Student: The target is a DUF1311 domain-containing protein from Alphaproteobacteria, possibly just one domain of it. What is its binding site like?

Tutor: It is a mostly helical surface, rich in methionine and other nonpolar residues, bordered by loops and some charged side chains. All structures and outcomes here are computed, not measured.

Student: The target sequence is: MRLMITAAVMFLAAAGTAGAQNCDNPQTQTEMNRCAGQMYEVADAALNETYNEVRSHLDEAGLAQLVATQRAWIAFRDAECTFRSRGVEGGTIYSMIYSGCLTTLTEQRTADFEEMLACPEGDLSCPF

The starting design, a 63-residue minibinder, is: SKLAALHIFIKILYRFGFTKEEVIDMGVEVYAEYINDPENPLSDEEIREKVTYYVDKYKEKQQ

Co-folded model of the target and the binder:
Amino acid sequence: MRLMITAAVMFLAAAGTAGAQNCDNPQTQTEMNRCAGQMYEVADAALNETYNEVRSHLDEAGLAQLVATQRAWIAFRDAECTFRSRGVEGGTIYSMIYSGCLTTLTEQRTADFEEMLACPEGDLSCPF
Amino acid sequence: SKLAALHIFIKILYRFGFTKEEVIDMGVEVYAEYINDPENPLSDEEIREKVTYYVDKYKEKQQ
Repeated sequence: MRLMITAAVMFLAAAGTAGAQNCDNPQTQTEMNRCAGQMYEVADAALNETYNEVRSHLDEAGLAQLVATQRAWIAFRDAECTFRSRGVEGGTIYSMIYSGCLTTLTEQRTADFEEMLACPEGDLSCPF
Repeated sequence: SKLAALHIFIKILYRFGFTKEEVIDMGVEVYAEYINDPENPLSDEEIREKVTYYVDKYKEKQQ
């Protein structure tokens, strides 16, 4: 299940703490790459949690539409970040740049869902 | 494409808590390694001006 995988990625056993502890002013490129990956894992977990809350407000037809948008968005995210990081492909900073791009797009998607969830009751522009 | 990587790099370094001057210093290294054209290279001062411009532009968007 995606949530179970996300929970493991969220470092439930506090096992993911070593990189997180060093992510204020990382001193090496290896640490920066690891910390950028952790930033993405956090952003991905937050999106999954928010996405699940959006799902809970929808009937079957609305859920099918949401799933379709999310699949299209994932394809866009991967292609966009491949494109944005192409100039550093093969370099030691590549994974940091790629993860940073994923994080940016993922946080934007979460913010869009959060805006939808904040729709006041009776707002006809709200998709719920 | 190569400038897009610099923009992402700047954002990440600020997320790591680096100061503006540290972000500029590290951005100069990235520019020199990945972006500067070896057939028509910018000088060290020109590189720093370019990187500073992009850092300033990023900060303006953050308000």

What happens in the first round, with tyrosine in place of Arg15 in the binder's first helix?

Tutor: That mutation is predicted to be deleterious. Arg15 lies against the target's Met39 and forms a salt bridge with its Glu107. Tyrosine keeps the methionine contact but has no positive charge. The binder's Lys11 takes up a bridge to Glu107, apparently without making up the loss. The starting design remains the running best.

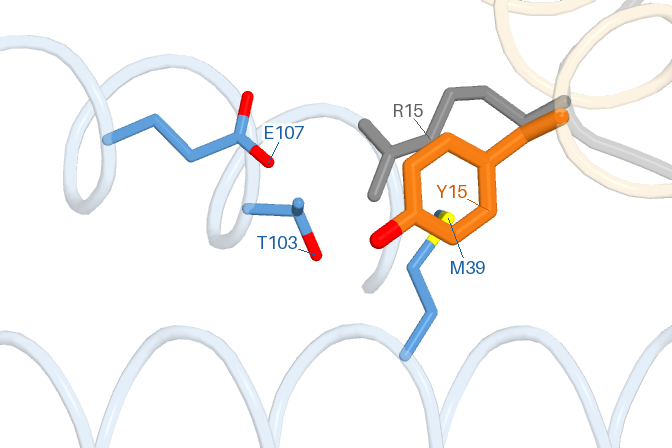
Tyrosine in place of Arg15 near the target's Met39 and Glu107, with the old side chain gray, the new one orange and target residues blue. Throughout, dashed lines are the polar contacts of just the one model drawn; the text follows the consensus of the predictions, so the two can differ.

Student: What about tryptophan in place of Phe18, in the loop after that helix?

Tutor: The prediction is strongly deleterious. Phe18 rests against the target's Asn25, Pro26 and Met32, whereas the variant cannot be placed on the target reliably. Both rings are aromatic, so the larger one may simply not fit.

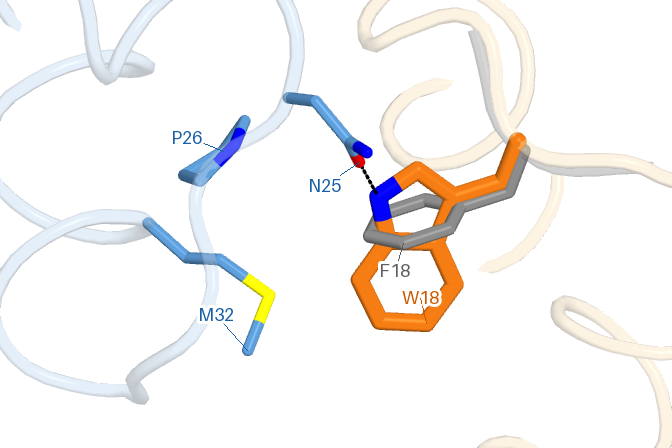
Tryptophan in place of Phe18, with the target's Asn25, Pro26 and Met32.

Student: Next come asparagine in place of Ala5, tyrosine in place of Phe9, histidine in place of Arg15 and tryptophan in place of Phe16.

Tutor: Together they are predicted to be deleterious. Asn5 adds a hydrogen bond to the backbone of the target's Arg84, Tyr9 keeps the old contacts, and Trp16 reaches the target's Met39 and Met96. However, His15 loses the Glu107 salt bridge, Trp16 loses a backbone hydrogen bond to the target's Asn25, and the binder's Phe18 leaves Asn25 and Pro26. These losses may outweigh the gains, though no single mutation can be blamed.

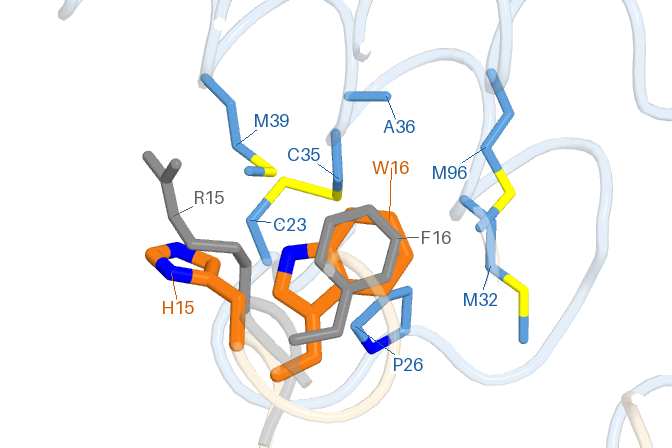
Tryptophan in place of Phe16 and histidine in place of Arg15, near the target's Pro26, Met32, Met39 and Met96.

Student: And arginine in place of both Phe9 and Lys11, alanine in place of Gly17 and lysine in place of Phe18?

Tutor: This set is predicted to be severely deleterious, with no dependable binding arrangement. Lys11 and Gly17 only graze the target, but Phe9 covers its Met96 and Ile97, and Phe18 its Pro26 and Met32. Putting charges on those nonpolar patches is a plausible cause.

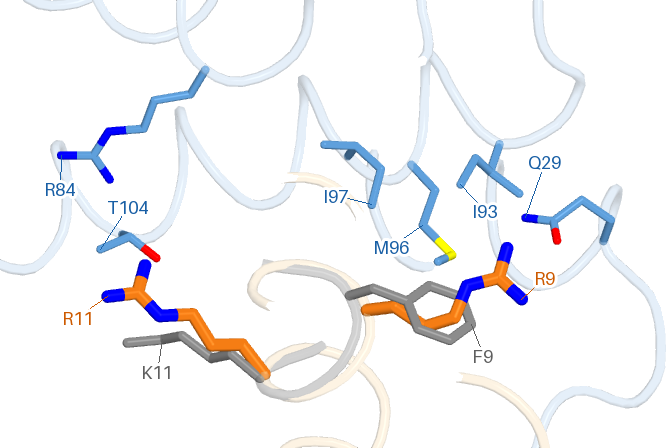
Arginine in place of Lys11 and Phe9, laid onto the earlier design's pose near the target's Met96, Ile97 and Thr104.

Student: How does the binder fare with glycine in place of Phe9 and arginine in place of Leu13?

Tutor: The pair is predicted to be neutral, so the running best stands. Gly9 retains only a faint contact with the target's Ile97. Leu13 just brushes the target's Met32, while Arg13 also skims Gln29, Ile93 and Met96. Either the ring at position 9 is dispensable or the long arginine partly compensates.

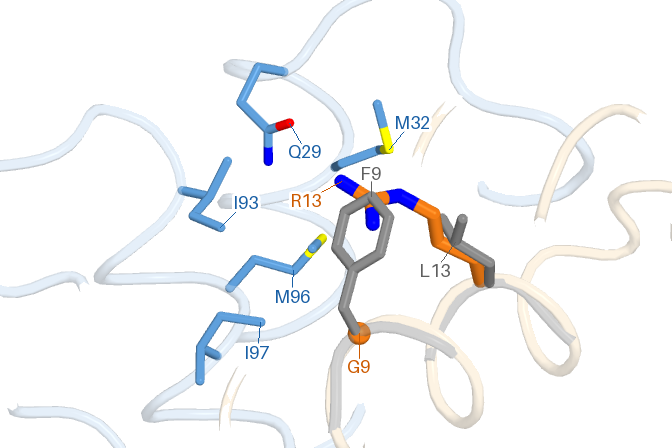
Arginine in place of Leu13 and glycine in place of Phe9, with the target's Gln29, Met32, Ile93, Met96 and Ile97.

Student: What of glutamate in place of Arg15 with aspartate in place of Phe18?

Tutor: A large deleterious effect is predicted, and no credible complex emerges. Glutamate would face the target's like-charged Glu107, and aspartate would put a charge where a ring covers its Pro26 and Met32. Either could be responsible.

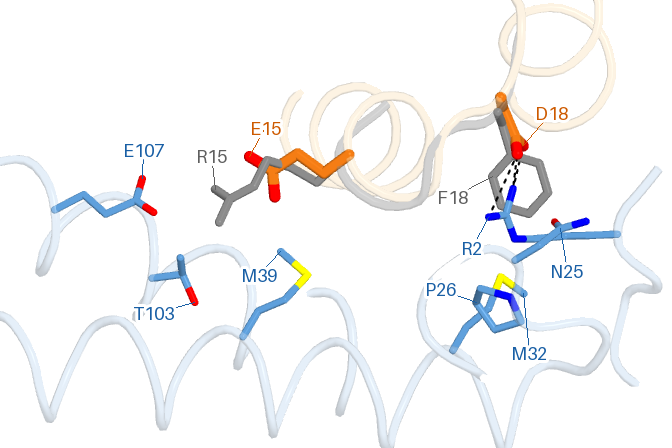
Aspartate in place of Phe18 and glutamate in place of Arg15, near the target's Pro26, Met32, Met39 and Glu107.

Student: In the binder's second helix, what does glutamine in place of Met26 do?

Tutor: It comes out neutral in the prediction and is not kept. Both side chains only graze the target's Met32, so this edge position seems to accept a polar residue.

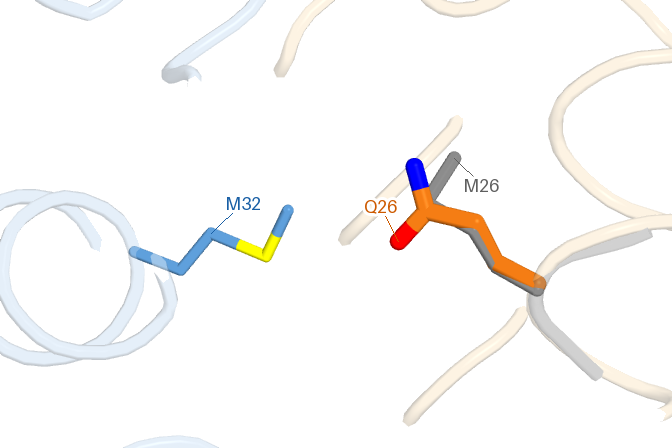
Glutamine in place of Met26 beside the target's Met32.

Student: Now methionine in place of Ile12, with isoleucine in place of Tyr54.

Tutor: This pair is predicted to be beneficial and becomes the running best. Ile12, in the first helix, meets the target's Met39, Met96 and Gly100. The longer, more flexible methionine keeps those and reaches Ala36. The binder's Phe9 and Phe16 also gain nonpolar contacts, although Phe18 loses the target's Met32. Position 54, in the third helix, stays off the interface, so better filling by Met12 is the likelier explanation, but it is not tested alone.

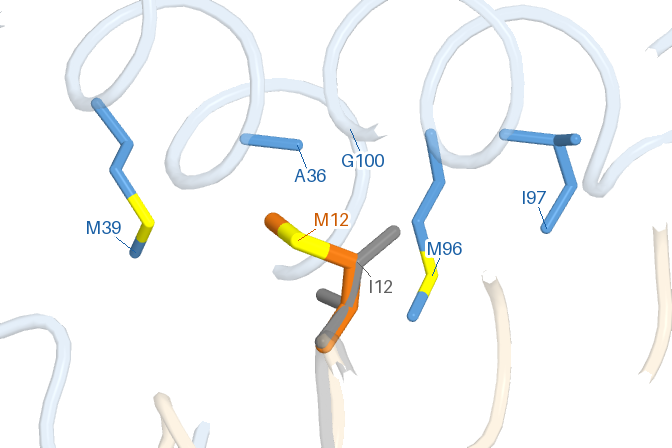
Methionine in place of Ile12 among the target's Ala36, Met39, Met96 and Gly100.

Student: What about proline in place of Ala5?

Tutor: The mutation is predicted to be beneficial, and it joins the running best. Both residues touch the target's Val88, and the binder's Phe9 actually loses the target's Ile93, so contacts do not explain the gain. Proline is often well suited to the first turn of a helix and may stiffen it here.

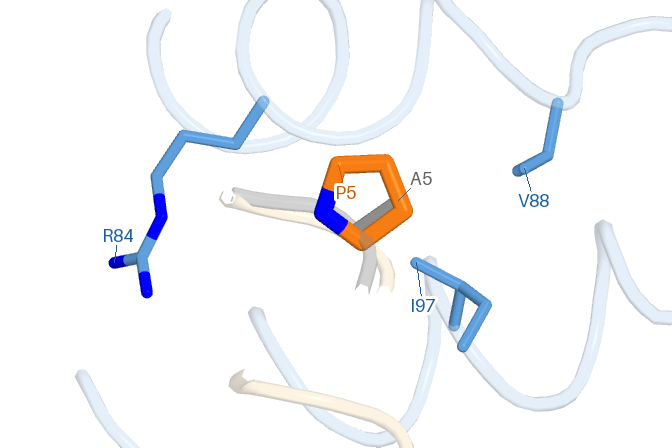
Proline in place of Ala5, with the target's Arg84, Val88 and Ile97.

Student: Then alanine in place of Pro5, together with valine in place of Met12?

Tutor: That combination is predicted to be deleterious. Ala5 still meets the target's Val88. The short, branched Val12 touches the target's Met39 and Met96 but misses Ala36 and Gly100, which methionine reaches. Poorer filling may contribute, though giving up the proline could account for the result by itself. Pro5 and Met12 stay.

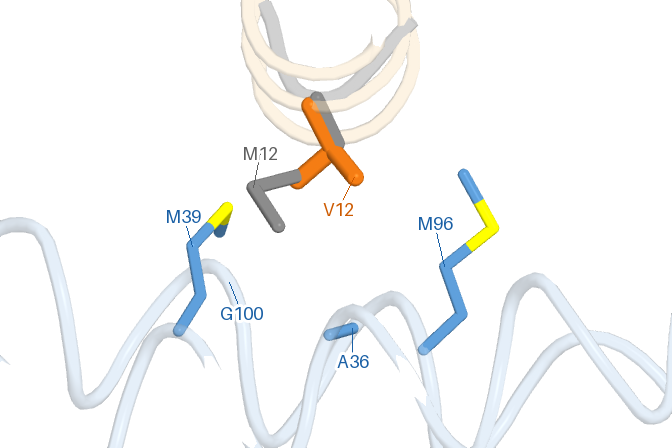
Valine in place of Met12 near the target's Ala36, Met39, Met96 and Gly100.

Student: The next round has aspartate in place of Ala4, lysine in place of His7, aspartate in place of Ser43 and tyrosine in place of Lys59.

Tutor: The set is predicted to be beneficial, and all four enter the running best. Ala4 merely rests against the target's Arg84, while Asp4 adds a salt bridge to it, even as the binder's Ile8 loses touch with that arginine. The other three make no lasting contact with the target. The charge pair is the most evident explanation, though the credit belongs to the group.

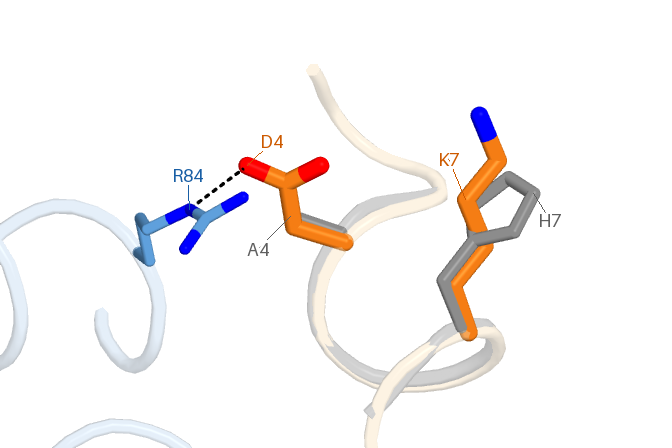
Aspartate in place of Ala4 and lysine in place of His7, with the target's Arg84.

Student: And glutamine in place of Asn36 plus phenylalanine in place of Tyr58?

Tutor: These are predicted to be neutral and are not carried forward. Both are conservative swaps, in a binder loop and the third helix, and neither position engages the target before or after.

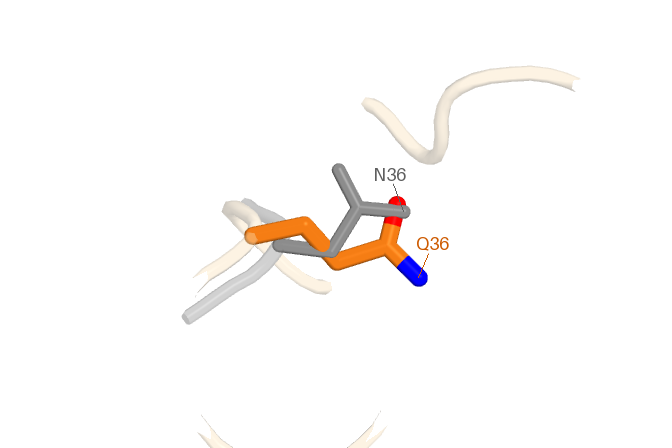
Glutamine in place of Asn36, with no target residue close enough to draw.

Student: What follows from valine in place of Lys11, lysine in place of Arg15, proline in place of Phe16 and glutamine in place of Glu22?

Tutor: The predicted effect is strongly deleterious, leaving no trustworthy placement on the target. In the running best, Lys11 hydrogen-bonds to the target's Thr104, Arg15 pairs with its Glu107, and Glu22 brushes its Asn25. Phe16 lies among the target's Pro26, Met32, Cys35, Ala36 and Met39, with a backbone bond to Asn25. Proline removes that ring and probably distorts the end of the helix, making it a leading suspect among the four.

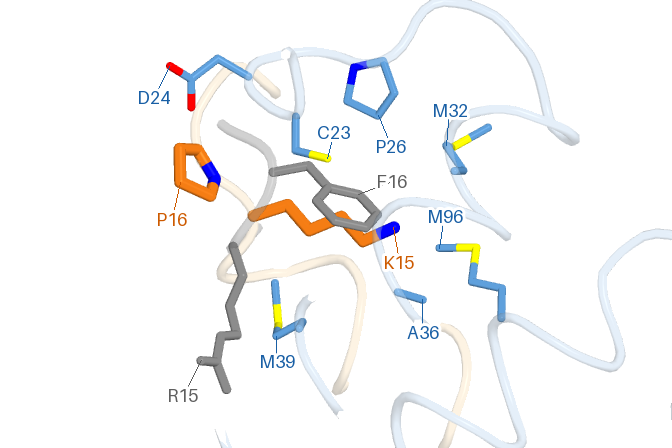
Proline in place of Phe16 and lysine in place of Arg15, laid onto the earlier design's pose near the target's Pro26, Met32, Ala36 and Met39.

Student: How about isoleucine in place of Val23 and tryptophan in place of Tyr31?

Tutor: Neutral is the prediction, and the running best is unchanged. These second-helix positions stay clear of the target even with larger side chains. The binder's Leu13 gains a contact with the target's Met96, to no evident advantage.

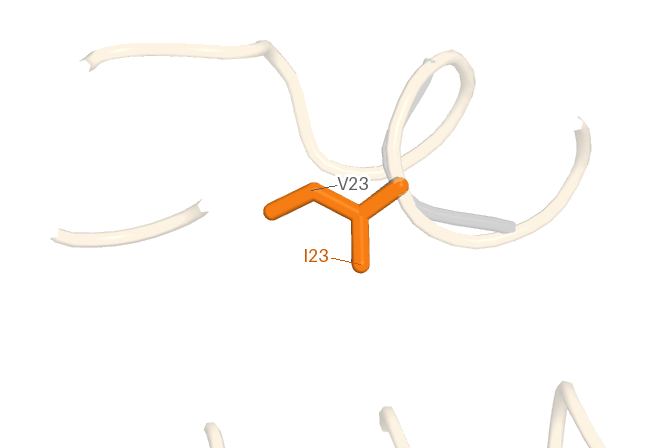
Isoleucine in place of Val23, with no target residue within drawing range.

Student: And asparagine in place of Asp56?

Tutor: This is also predicted to be neutral and is left out. It removes a charge from the third helix, where neither side chain engages the target.

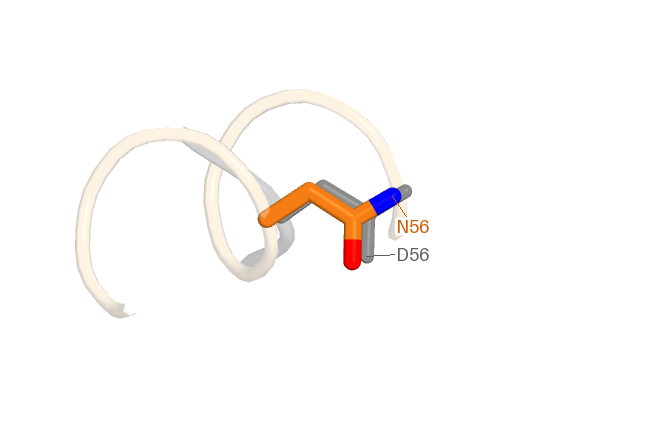
Asparagine in place of Asp56, with no target residue nearby to draw.

Student: What if glutamine in place of Asn36 comes with lysine in place of Glu49?

Tutor: The predicted effect is neutral, so neither is kept. Both positions lie off the interface, which probably explains why even a charge reversal matters so little.

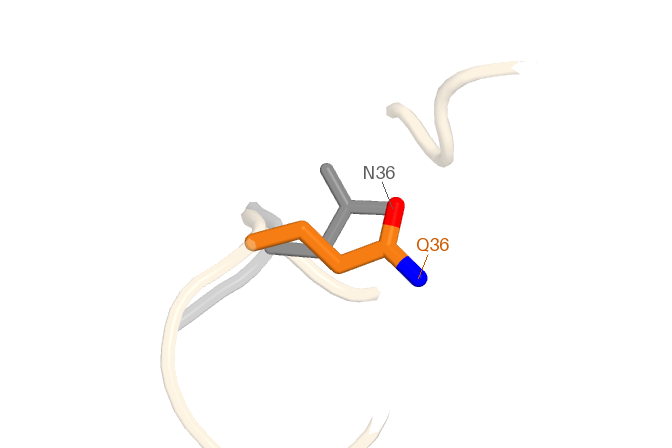
Glutamine in place of Asn36, too far from the target for any of its residues to appear.

Student: What about arginine in place of Phe9 with tyrosine in place of Glu22?

Tutor: They are predicted to be highly deleterious. Phe9 covers the target's Ile93, Met96 and Ile97, which Arg9 abandons for a hydrogen bond to Gln29. Tyr22 grazes the target's Met32 instead of Asn25, and the binder's Phe16 and Gly17 lose their backbone bonds to Asn25. Since glycine at position 9 is tolerated in an earlier pairing, the trouble may be the added charge more than the missing ring, though Tyr22 could share the blame.

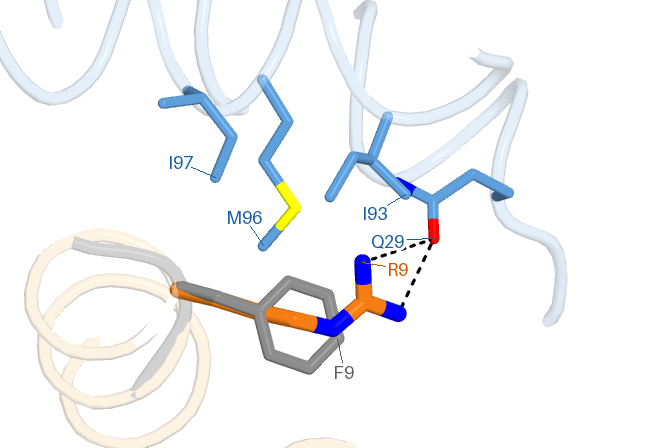
Arginine in place of Phe9, with the target's Gln29, Ile93, Met96 and Ile97.

Student: Which design is best overall?

Tutor: The one carrying Asp4, Pro5, Lys7, Met12, Asp43, Ile54 and Tyr59. It is predicted to be far better than the start, with a confidently modelled interface.

Its sequence is: SKLDPLKIFIKMLYRFGFTKEEVIDMGVEVYAEYINDPENPLDDEEIREKVTYIVDKYYEKQQ

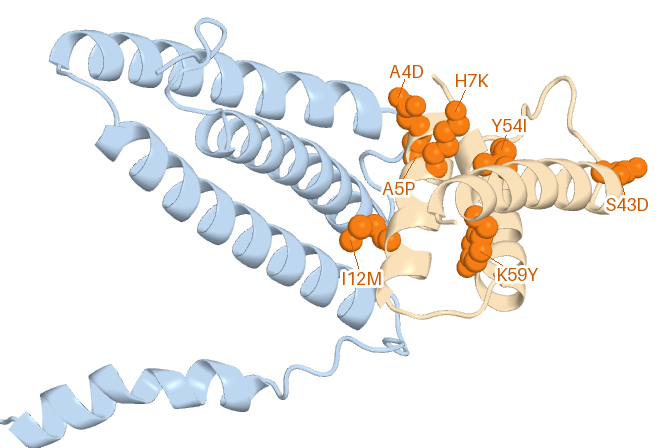
The whole final complex, with the target pale blue, the binder pale orange and side chains that differ from the start as orange spheres.

Student: So what does this target want from a binder?

Tutor: The predictions favor a helix with a nonpolar face and matching charges at its edges. On the binder, Ile8, Phe9 and a long, flexible Met12 cover the patch around the target's Met39, Met96, Ile97 and Gly100, and proline suits position 5. Phe16 and Phe18 fit around the target's Pro26 and Met32, with the binder's backbone bonding to Asn25. Arg15 pairs with the target's Glu107, and Asp4 with its Arg84. From the second helix, Val30 and Tyr34 meet the target's Ile93, though no round tests them.

The clearest things to avoid are enlarging Phe18 to tryptophan and trading Arg15 for an uncharged ring. With less certainty, because the mutations come in groups, the predictions also disfavor charges at binder positions 9 and 18, an acid at 15, valine at 12, and proline or tryptophan at 16. Changes confined to positions away from the interface make little predicted difference.